The target is a DUF2917 domain-containing protein from Holdemania.

Target sequence: MRSAQDQIQLQQLRRLLLGSEQIEVSHDQLAFYAEGQNRRLVQSGNWLLVQPGTWIFFDQVISVQFEQRQDQIWMRLVSETGEWEAIIGDAQ

Starting binder sequence: GFRFDLKLDTIKFLGEPFLSVNIEIKKESEGSDKELDKKAKDLENKFKKDLEKFDLSEKKKKAIRKRFKNILKKAVEFMKAGDPTVFINFYANQ

Computed backbone of the complex, before any changes:
């Protein structure tokens, strides 16, 4: 179940990925080019964040998974407050 | 040295108000881990004061301050590891 707080933060992540290029989907991370550098969306401890130019999007994270389903990139997030999945971007 | 910026706002999402917390930490020149620790403590104190301006129960304020402290601690760890910039946003129900 996705909280309103998670929905707001998901919109921010979607905006970042919308402005990115060369998205490469792995089971446990996304690699992409944005804002002049190669970046990764990855879990670090209980955090889901982008590095370098670190941007912390979610806390209380237990696990994350990414999957490309046709032309869409899906994220499944399991956190202390719930579990949900959502489309976060389009495959390039 | 380091620059810490903190911005608190009320935003609306689907007609409901949320506290929006934005933190940016930027390395502008060489600085020490002690400088980072001091500025983080100063920011935590500023957050505590600024949070009082919002219409929130004492229970919610306590939870939000704990969340802020934990997130800020992680951000400082990234700065100590050499990251020149850390950006954080998070949201909480009002």
């Amino acid at each position: 179940m996705r909280s309103a707080q998670d929905q707001i933060q998901l919109q921010q992540l979607r905006r970042l990925l919308l402005g990115s290029e060369q998205i490469e989907v792995s089971h446990d991370q996304l690699a992409f080019y944005a804002e002049g550098q190669n970046r990764r969306l990855v879990q670090s401890g209980n955090w889901l964040l982008v590095q370098p130019g670190t941007w912390i999007f979610f806390d209380q994270v237990i696990s994350v998974q990414f999957e490309q389903r046709q032309d869409q990139i899906w994220m499944r997030l399991v956190s202390e407050t719930g579990e949900w999945e959502a489309i976060i971007g389009d495959a390039q | 040295g380091f620059r810490f910026d903190l911005k608190l706002d009320t935003i609306k999402f689907l007609g409901e108000p949320f506290l929006s917390v934005n933190i940016e930490i930027k390395k502008e020149s060489e600085g020490s881990d002690k400088e980072l620790d001091k500025k983080a403590k100063d920011l935590e104190n500023k957050f505590k004061k600024d949070l009082e301006k919002f219409d929130l129960s004492e229970k919610k304020k306590k939870a939000i301050r704990k969340r802020f402290k934990n997130i800020l601690k992680k951000a400082v760890e990234f700065m100590k590891a050499g990251d020149p910039t850390v950006f954080i946003n998070f949201y909480a129900n009002q």

All structures and binding effects described here are computed predictions, not experimental measurements.

## Candidate 1: position 87

Changing binder phenylalanine 87 to arginine gives a form predicted to grip the target more tightly. In the binder's third strand, both residues make backbone hydrogen bonds with target Thr54 and Ile56 and rest against Trp55. Arginine adds a salt bridge to target Glu35, and that attraction appears to outweigh repulsion from nearby target Arg39. This candidate becomes the parent, the design on which further substitutions are made.

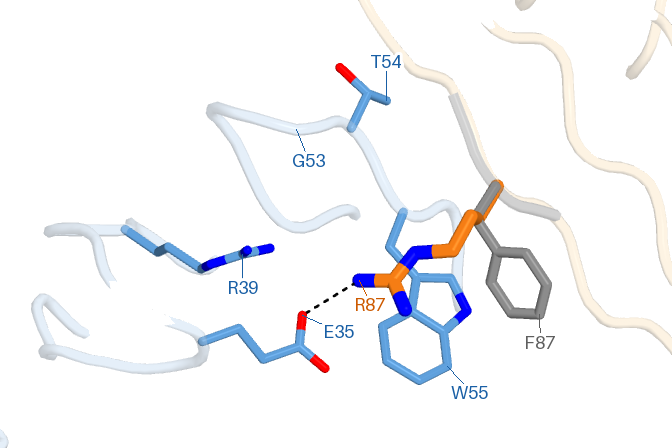
Binder phenylalanine 87 (gray) to arginine (orange), with target residues including Glu35, Arg39 and Trp55 in blue. Each close-up shows one of several predicted models, with close polar atoms joined by dashes; only those that persist from model to model count as bonds in the text.

## Candidate 2: positions 87 and 93

With binder arginine 87 to isoleucine and asparagine 93 to valine, predicted affinity falls sharply. In the parent, these third-strand residues form a salt bridge with target Glu35 and a hydrogen bond with target Gln5, respectively. Hydrocarbon side chains can do neither, but no reliable bound structure emerges, and the two effects cannot be separated. The parent stays.

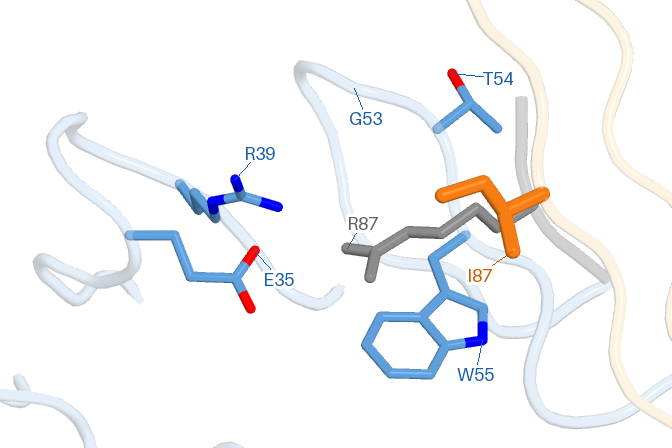
Binder arginine 87 to isoleucine, with target Glu35, Arg39 and Trp55.

## Candidate 3: position 87

Checked in silico, binder arginine 87 to glutamate looks like a major downgrade and is dropped. The binder cannot be placed on the target with confidence, so the new contacts are unknown. Reversing the charge plausibly turns attraction to target Glu35 into repulsion, which target Arg39 does not seem to offset.

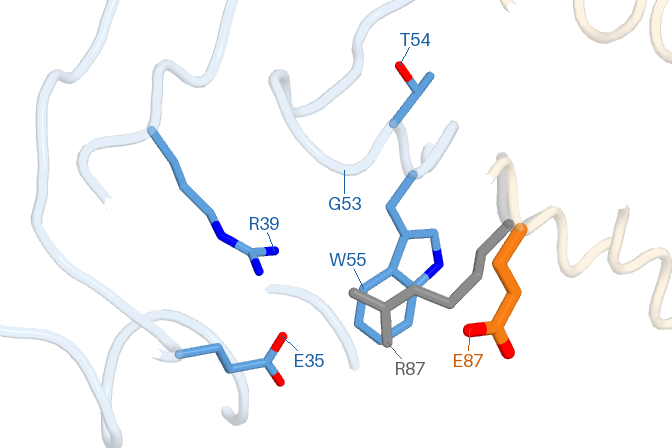
Binder arginine 87 to glutamate, with target Glu35, Arg39 and Trp55.

## Candidate 4: positions 83 and 91

The variant carrying binder aspartate 83 to leucine and tyrosine 91 to glutamate is expected to bind far less strongly. The parent's Asp83, in a loop, hydrogen-bonds to target Thr54, while its third-strand Tyr91 lies against Gln5, Ile8 and Gln9 of the target helix. Leucine cannot make that side-chain bond, and glutamate trades an aromatic surface for a charge. Either could be responsible, as the modelled complex is too uncertain to interpret. Neither is kept.

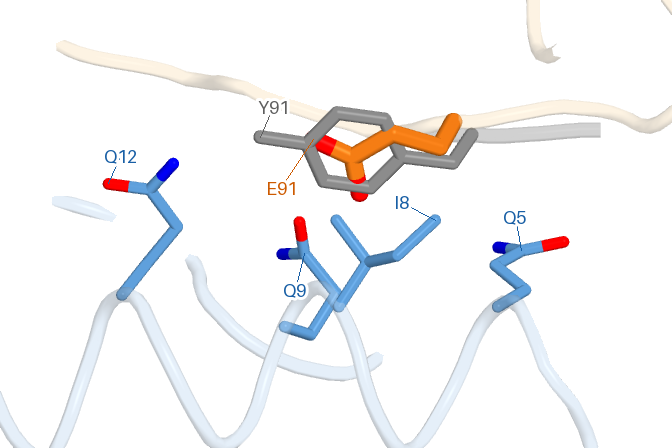
Binder tyrosine 91 to glutamate, with target Gln5, Ile8, Gln9 and Gln12.

## Candidate 5: position 87

The arginine 87 to lysine form of the binder is predicted to grip about as tightly as the parent. Lysine keeps the backbone pairing with target Thr54 and Ile56 and the contact with Trp55, but neither bridges to Glu35 nor sits close to Arg39. Positive charge in this region may therefore matter more than one particular salt bridge. Arginine is retained.

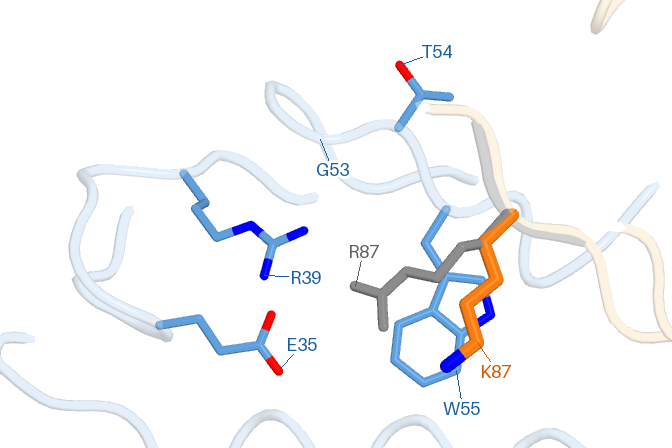
Binder arginine 87 to lysine, with target Glu35, Arg39 and Trp55.

## Candidate 6: position 89

Predicted affinity goes down for binder asparagine 89 to phenylalanine. This third-strand position keeps its backbone hydrogen bond to target Gln9 and still leans on target Trp55, but loses its hydrogen bond to that tryptophan. The polar contact seems worth more than a larger nonpolar surface, even though binder Arg67 gains a hydrogen bond to target Gln5. Asparagine stays.

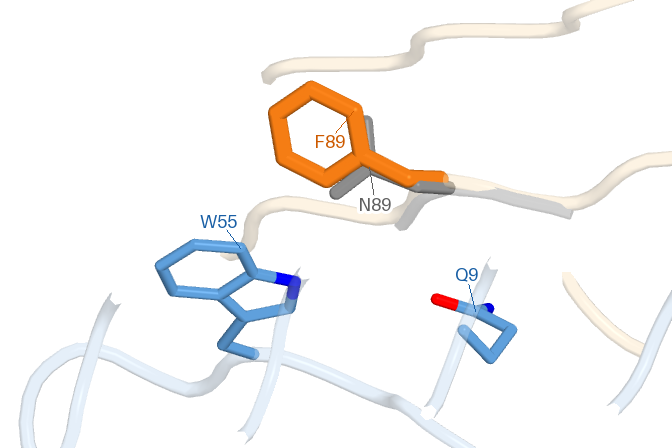
Binder asparagine 89 to phenylalanine, with target Gln9 and Trp55.

## Candidate 7: positions 11 and 87

In silico, binder isoleucine 11 to tyrosine with arginine 87 to phenylalanine looks like a downgrade. Tyr11, in the binder's first strand, contacts target Ile8 as isoleucine does, while Phe87 gives up the salt bridge to target Glu35. Elsewhere, binder Lys74 gains a hydrogen bond to target Ser44, and binder Asn89 loses its packing against target Trp55. Undoing the first candidate's substitution could explain the decline, leaving the tyrosine's effect unresolved. The pair is discarded.

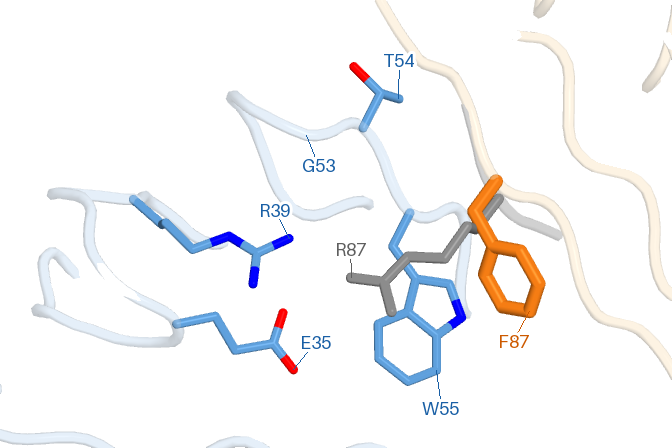
Binder arginine 87 to phenylalanine, with target Glu35, Arg39 and Trp55.

## Candidate 8: positions 13 and 74

The variant with binder phenylalanine 13 to isoleucine and lysine 74 to tryptophan is predicted to bind much less strongly. The parent's first-strand Phe13 covers target Ala4, Gln7 and Ile8, and its second-helix Lys74 lies along target Trp47. Isoleucine may cover too little and tryptophan may crowd its site, but there is no dependable bound structure to test either idea. The parent is unchanged.

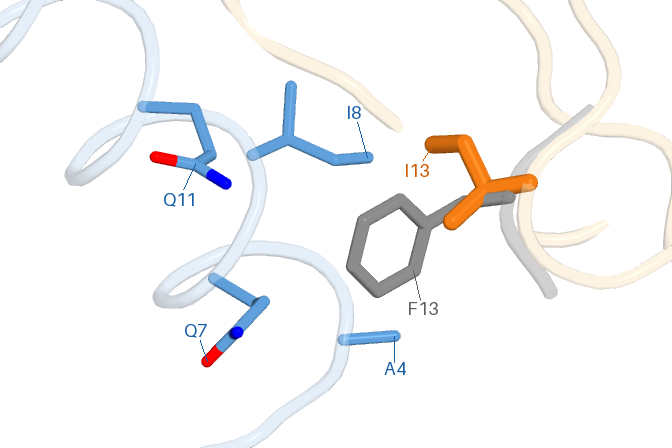
Binder phenylalanine 13 to isoleucine, with target Ala4, Gln7, Ile8 and Gln11.

## Candidate 9: position 93

With asparagine 93 to leucine, the binder's modelled grip is about as tight as before. The hydrogen bond to target Gln5 gives way to a glancing contact, suggesting that this bond near the binder's C terminus contributes little. Asparagine is kept.

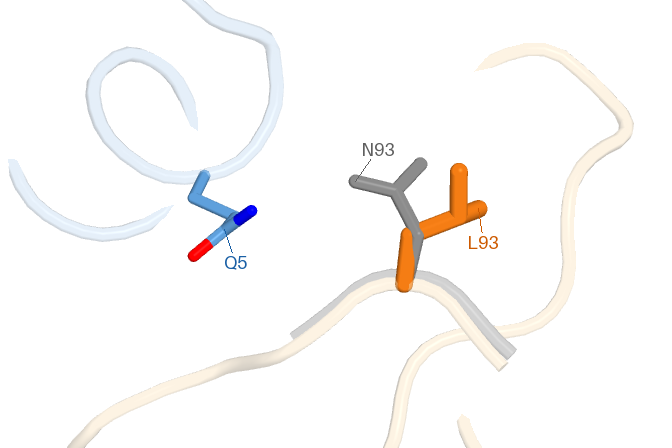
Binder asparagine 93 to leucine, with target Gln5.

## Candidate 10: positions 70 and 86

For binder asparagine 70 to arginine with valine 86 to alanine, predicted affinity goes up. On the binder's second helix, Asn70 only grazes target Trp47, whereas the longer arginine lies against it and forms a salt bridge with target Asp59. On the third strand, Ala86 loses most of valine's contact with target Thr54. Binder Lys74 also gains packing against target Ile56 as binder Ile88 loses it. The arginine contacts are a plausible cause, but neither substitution is tested alone. Both enter the parent.

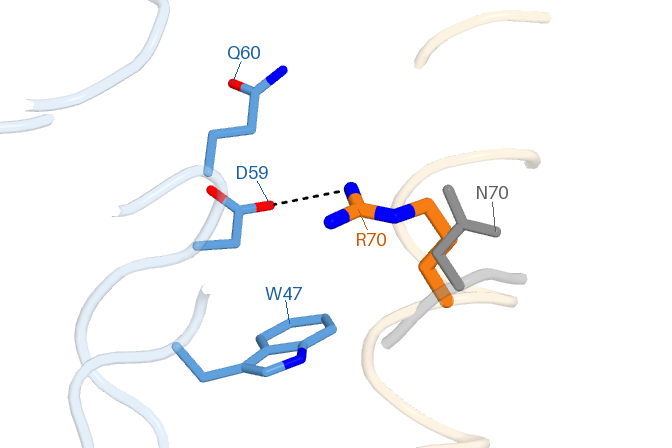
Binder asparagine 70 to arginine, with target Trp47, Asp59 and Gln60.

## Candidate 11: position 74

By computation, binder lysine 74 to methionine looks like a step down. Both side chains lie against target Trp47 and Ile56, so the contacts do not explain the difference. Lysine's positive charge may contribute, and it remains in the parent.

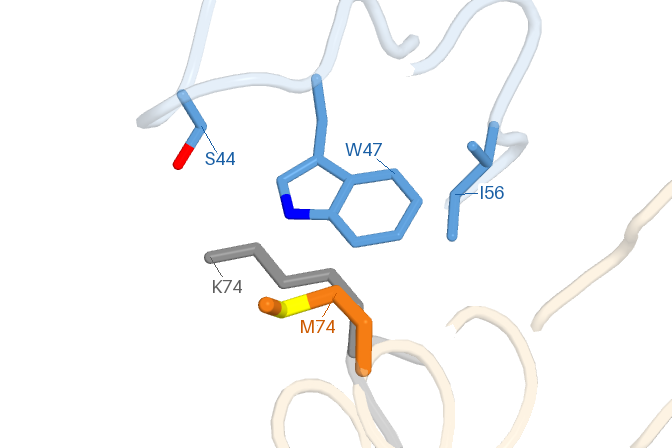
Binder lysine 74 to methionine, with target Ser44, Trp47 and Ile56.

## Candidate 12: position 78

The binder's phenylalanine 78 to tyrosine variant is expected to bind about as strongly as the parent. Either ring, projecting from the second helix, sits against target Leu49, Gln51 and Thr54. Tyrosine adds a hydrogen bond to target Ser44, which perhaps only repays the cost of removing its hydroxyl from water. Phenylalanine stays.

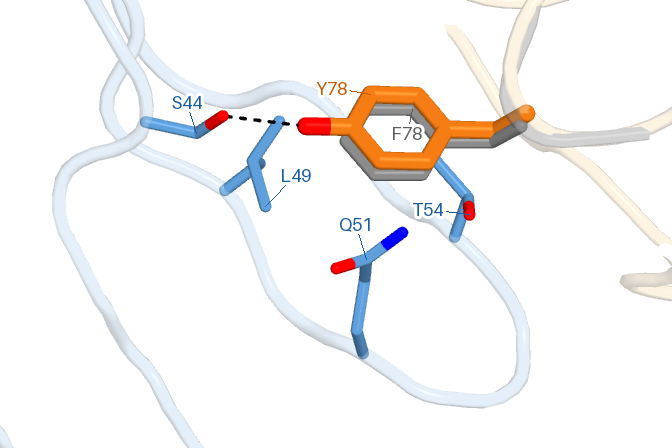
Binder phenylalanine 78 to tyrosine, with target Ser44, Leu49, Gln51 and Thr54.

## Candidate 13: position 83

The aspartate 83 to serine form of the binder is predicted to hold the target about as tightly. Aspartate touches target Gly53 and hydrogen-bonds to the backbone of Gly53 and Thr54, as well as to the Thr54 side chain. Serine keeps only the last of these, so a small polar residue may suffice. Binder Ile88 regains contact with target Ile56, while binder Phe78 loses target Gln51. The parent keeps aspartate.

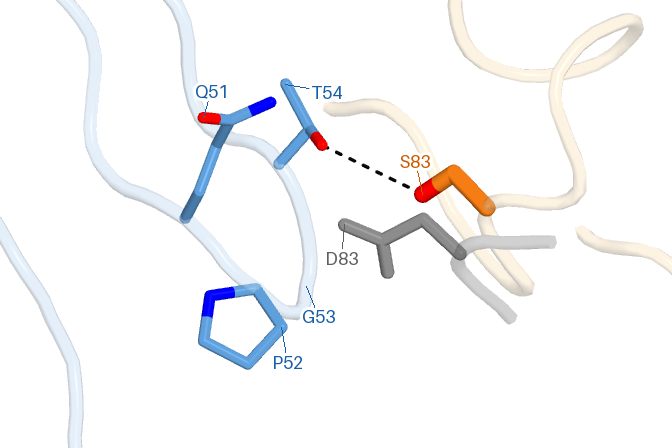
Binder aspartate 83 to serine, with target Gln51, Pro52, Gly53 and Thr54.

## Candidate 14: position 88

Predicted affinity rises sharply for binder isoleucine 88 to alanine. In the parent, this third-strand isoleucine only brushes target Ile56, yet the smaller alanine packs against it. Removing branched bulk probably lets the binder strand settle more snugly beside the target strand. This candidate becomes the parent.

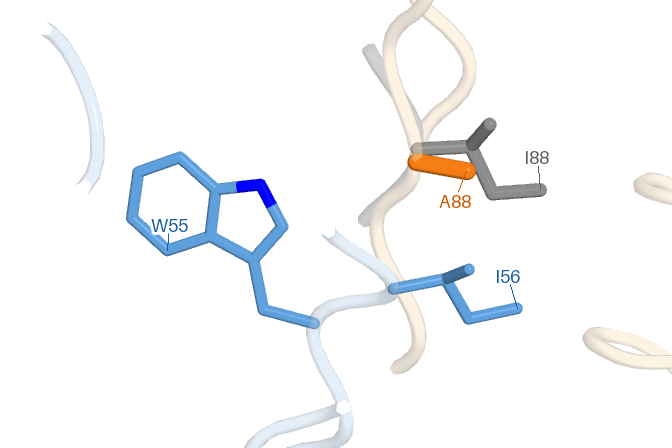
Binder isoleucine 88 to alanine, with target Trp55 and Ile56.

## Candidate 15: position 70

Checked in silico, binder arginine 70 to lysine looks roughly neutral. Lysine loses the salt bridge to target Asp59 and most of the contact with Trp47, so those interactions appear dispensable in this parent. As at binder position 87, retaining a positive charge may be enough. Arginine stays.

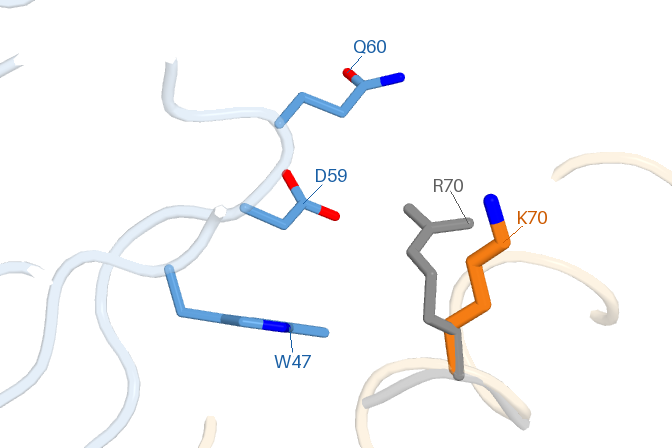
Binder arginine 70 to lysine, with target Trp47, Asp59 and Gln60.

## Candidate 16: position 71

The binder's isoleucine 71 to phenylalanine variant is predicted to bind far less strongly. This second-helix position shifts its contact from target Trp47 to Ile56. Binder Lys74 and Ala88 both lose their hold on that isoleucine, and binder Ile11 loses target Ile8. The larger ring seems to displace its neighbours and disturb the wider interface, and it is not adopted.

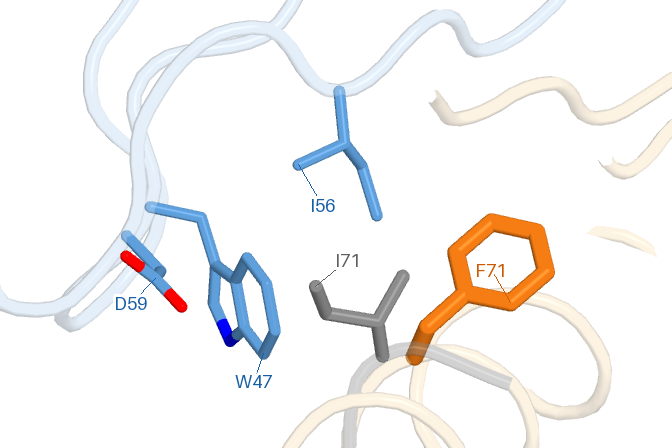
Binder isoleucine 71 to phenylalanine, with target Trp47, Ile56 and Asp59.

## Candidate 17: positions 13 and 87

With phenylalanine 13 to leucine and arginine 87 to lysine, the binder is predicted to grip much less tightly. Leucine reaches target Ile8 but no longer Ala4 or Gln7, and lysine again lacks the salt bridge to target Glu35. Because lysine alone is about neutral in an earlier parent, losing the ring at position 13 is the likelier cause. Neither substitution is kept.

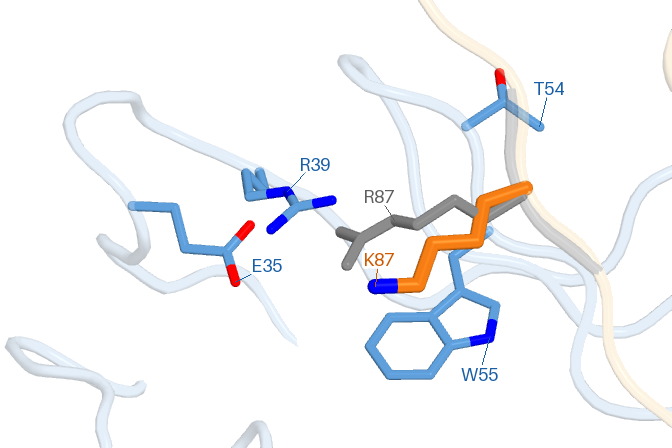
Binder arginine 87 to lysine, with target Glu35, Arg39, Thr54 and Trp55.

## What the predictions favor

Candidate 14 is the best design, with far stronger predicted binding than the start. It carries asparagine 70 to arginine, valine 86 to alanine, phenylalanine 87 to arginine and isoleucine 88 to alanine.

Final binder sequence: GFRFDLKLDTIKFLGEPFLSVNIEIKKESEGSDKELDKKAKDLENKFKKDLEKFDLSEKKKKAIRKRFKRILKKAVEFMKAGDPTARANFYANQ

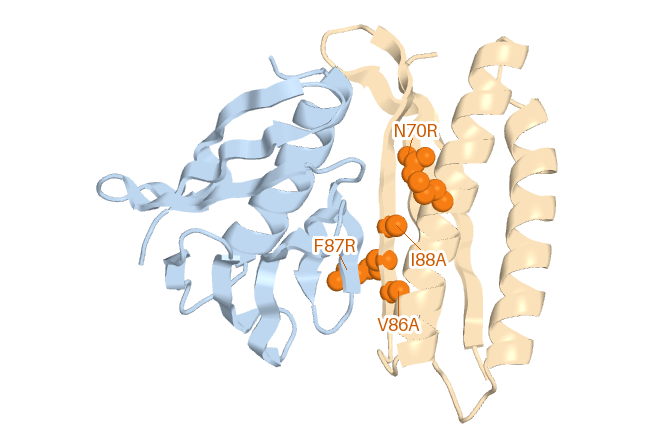
The final complex, with the target pale blue, the binder pale orange and side chains that differ from the start as orange spheres.

The predictions favor a binder whose third strand pairs with target Thr54 and Ile56 through the backbone of positions 85 and 87. Along that strand, they prefer arginine or lysine at 87 near target Glu35, a small alanine at 88 against target Ile56, and a hydrogen-bonding asparagine at 89 beside target Trp55.

On the binder's second helix, the favored arrangement has a positive residue at 70, isoleucine at 71 and lysine at 74 around target Trp47, with an aromatic ring at 78 against target Leu49. Binder Ile11, Phe13, Phe18 and Tyr91 cover the target helix around Ile8. The ring at 13 appears important, although it is only ever changed alongside another residue.

The binder tolerates tyrosine at 78, serine at 83 and leucine at 93 without predicted gain. The predictions argue against a negative or nonpolar residue at 87, extra bulk at 71 or 88, nonpolar replacements at 74 or 89, and probably a smaller side chain at 13.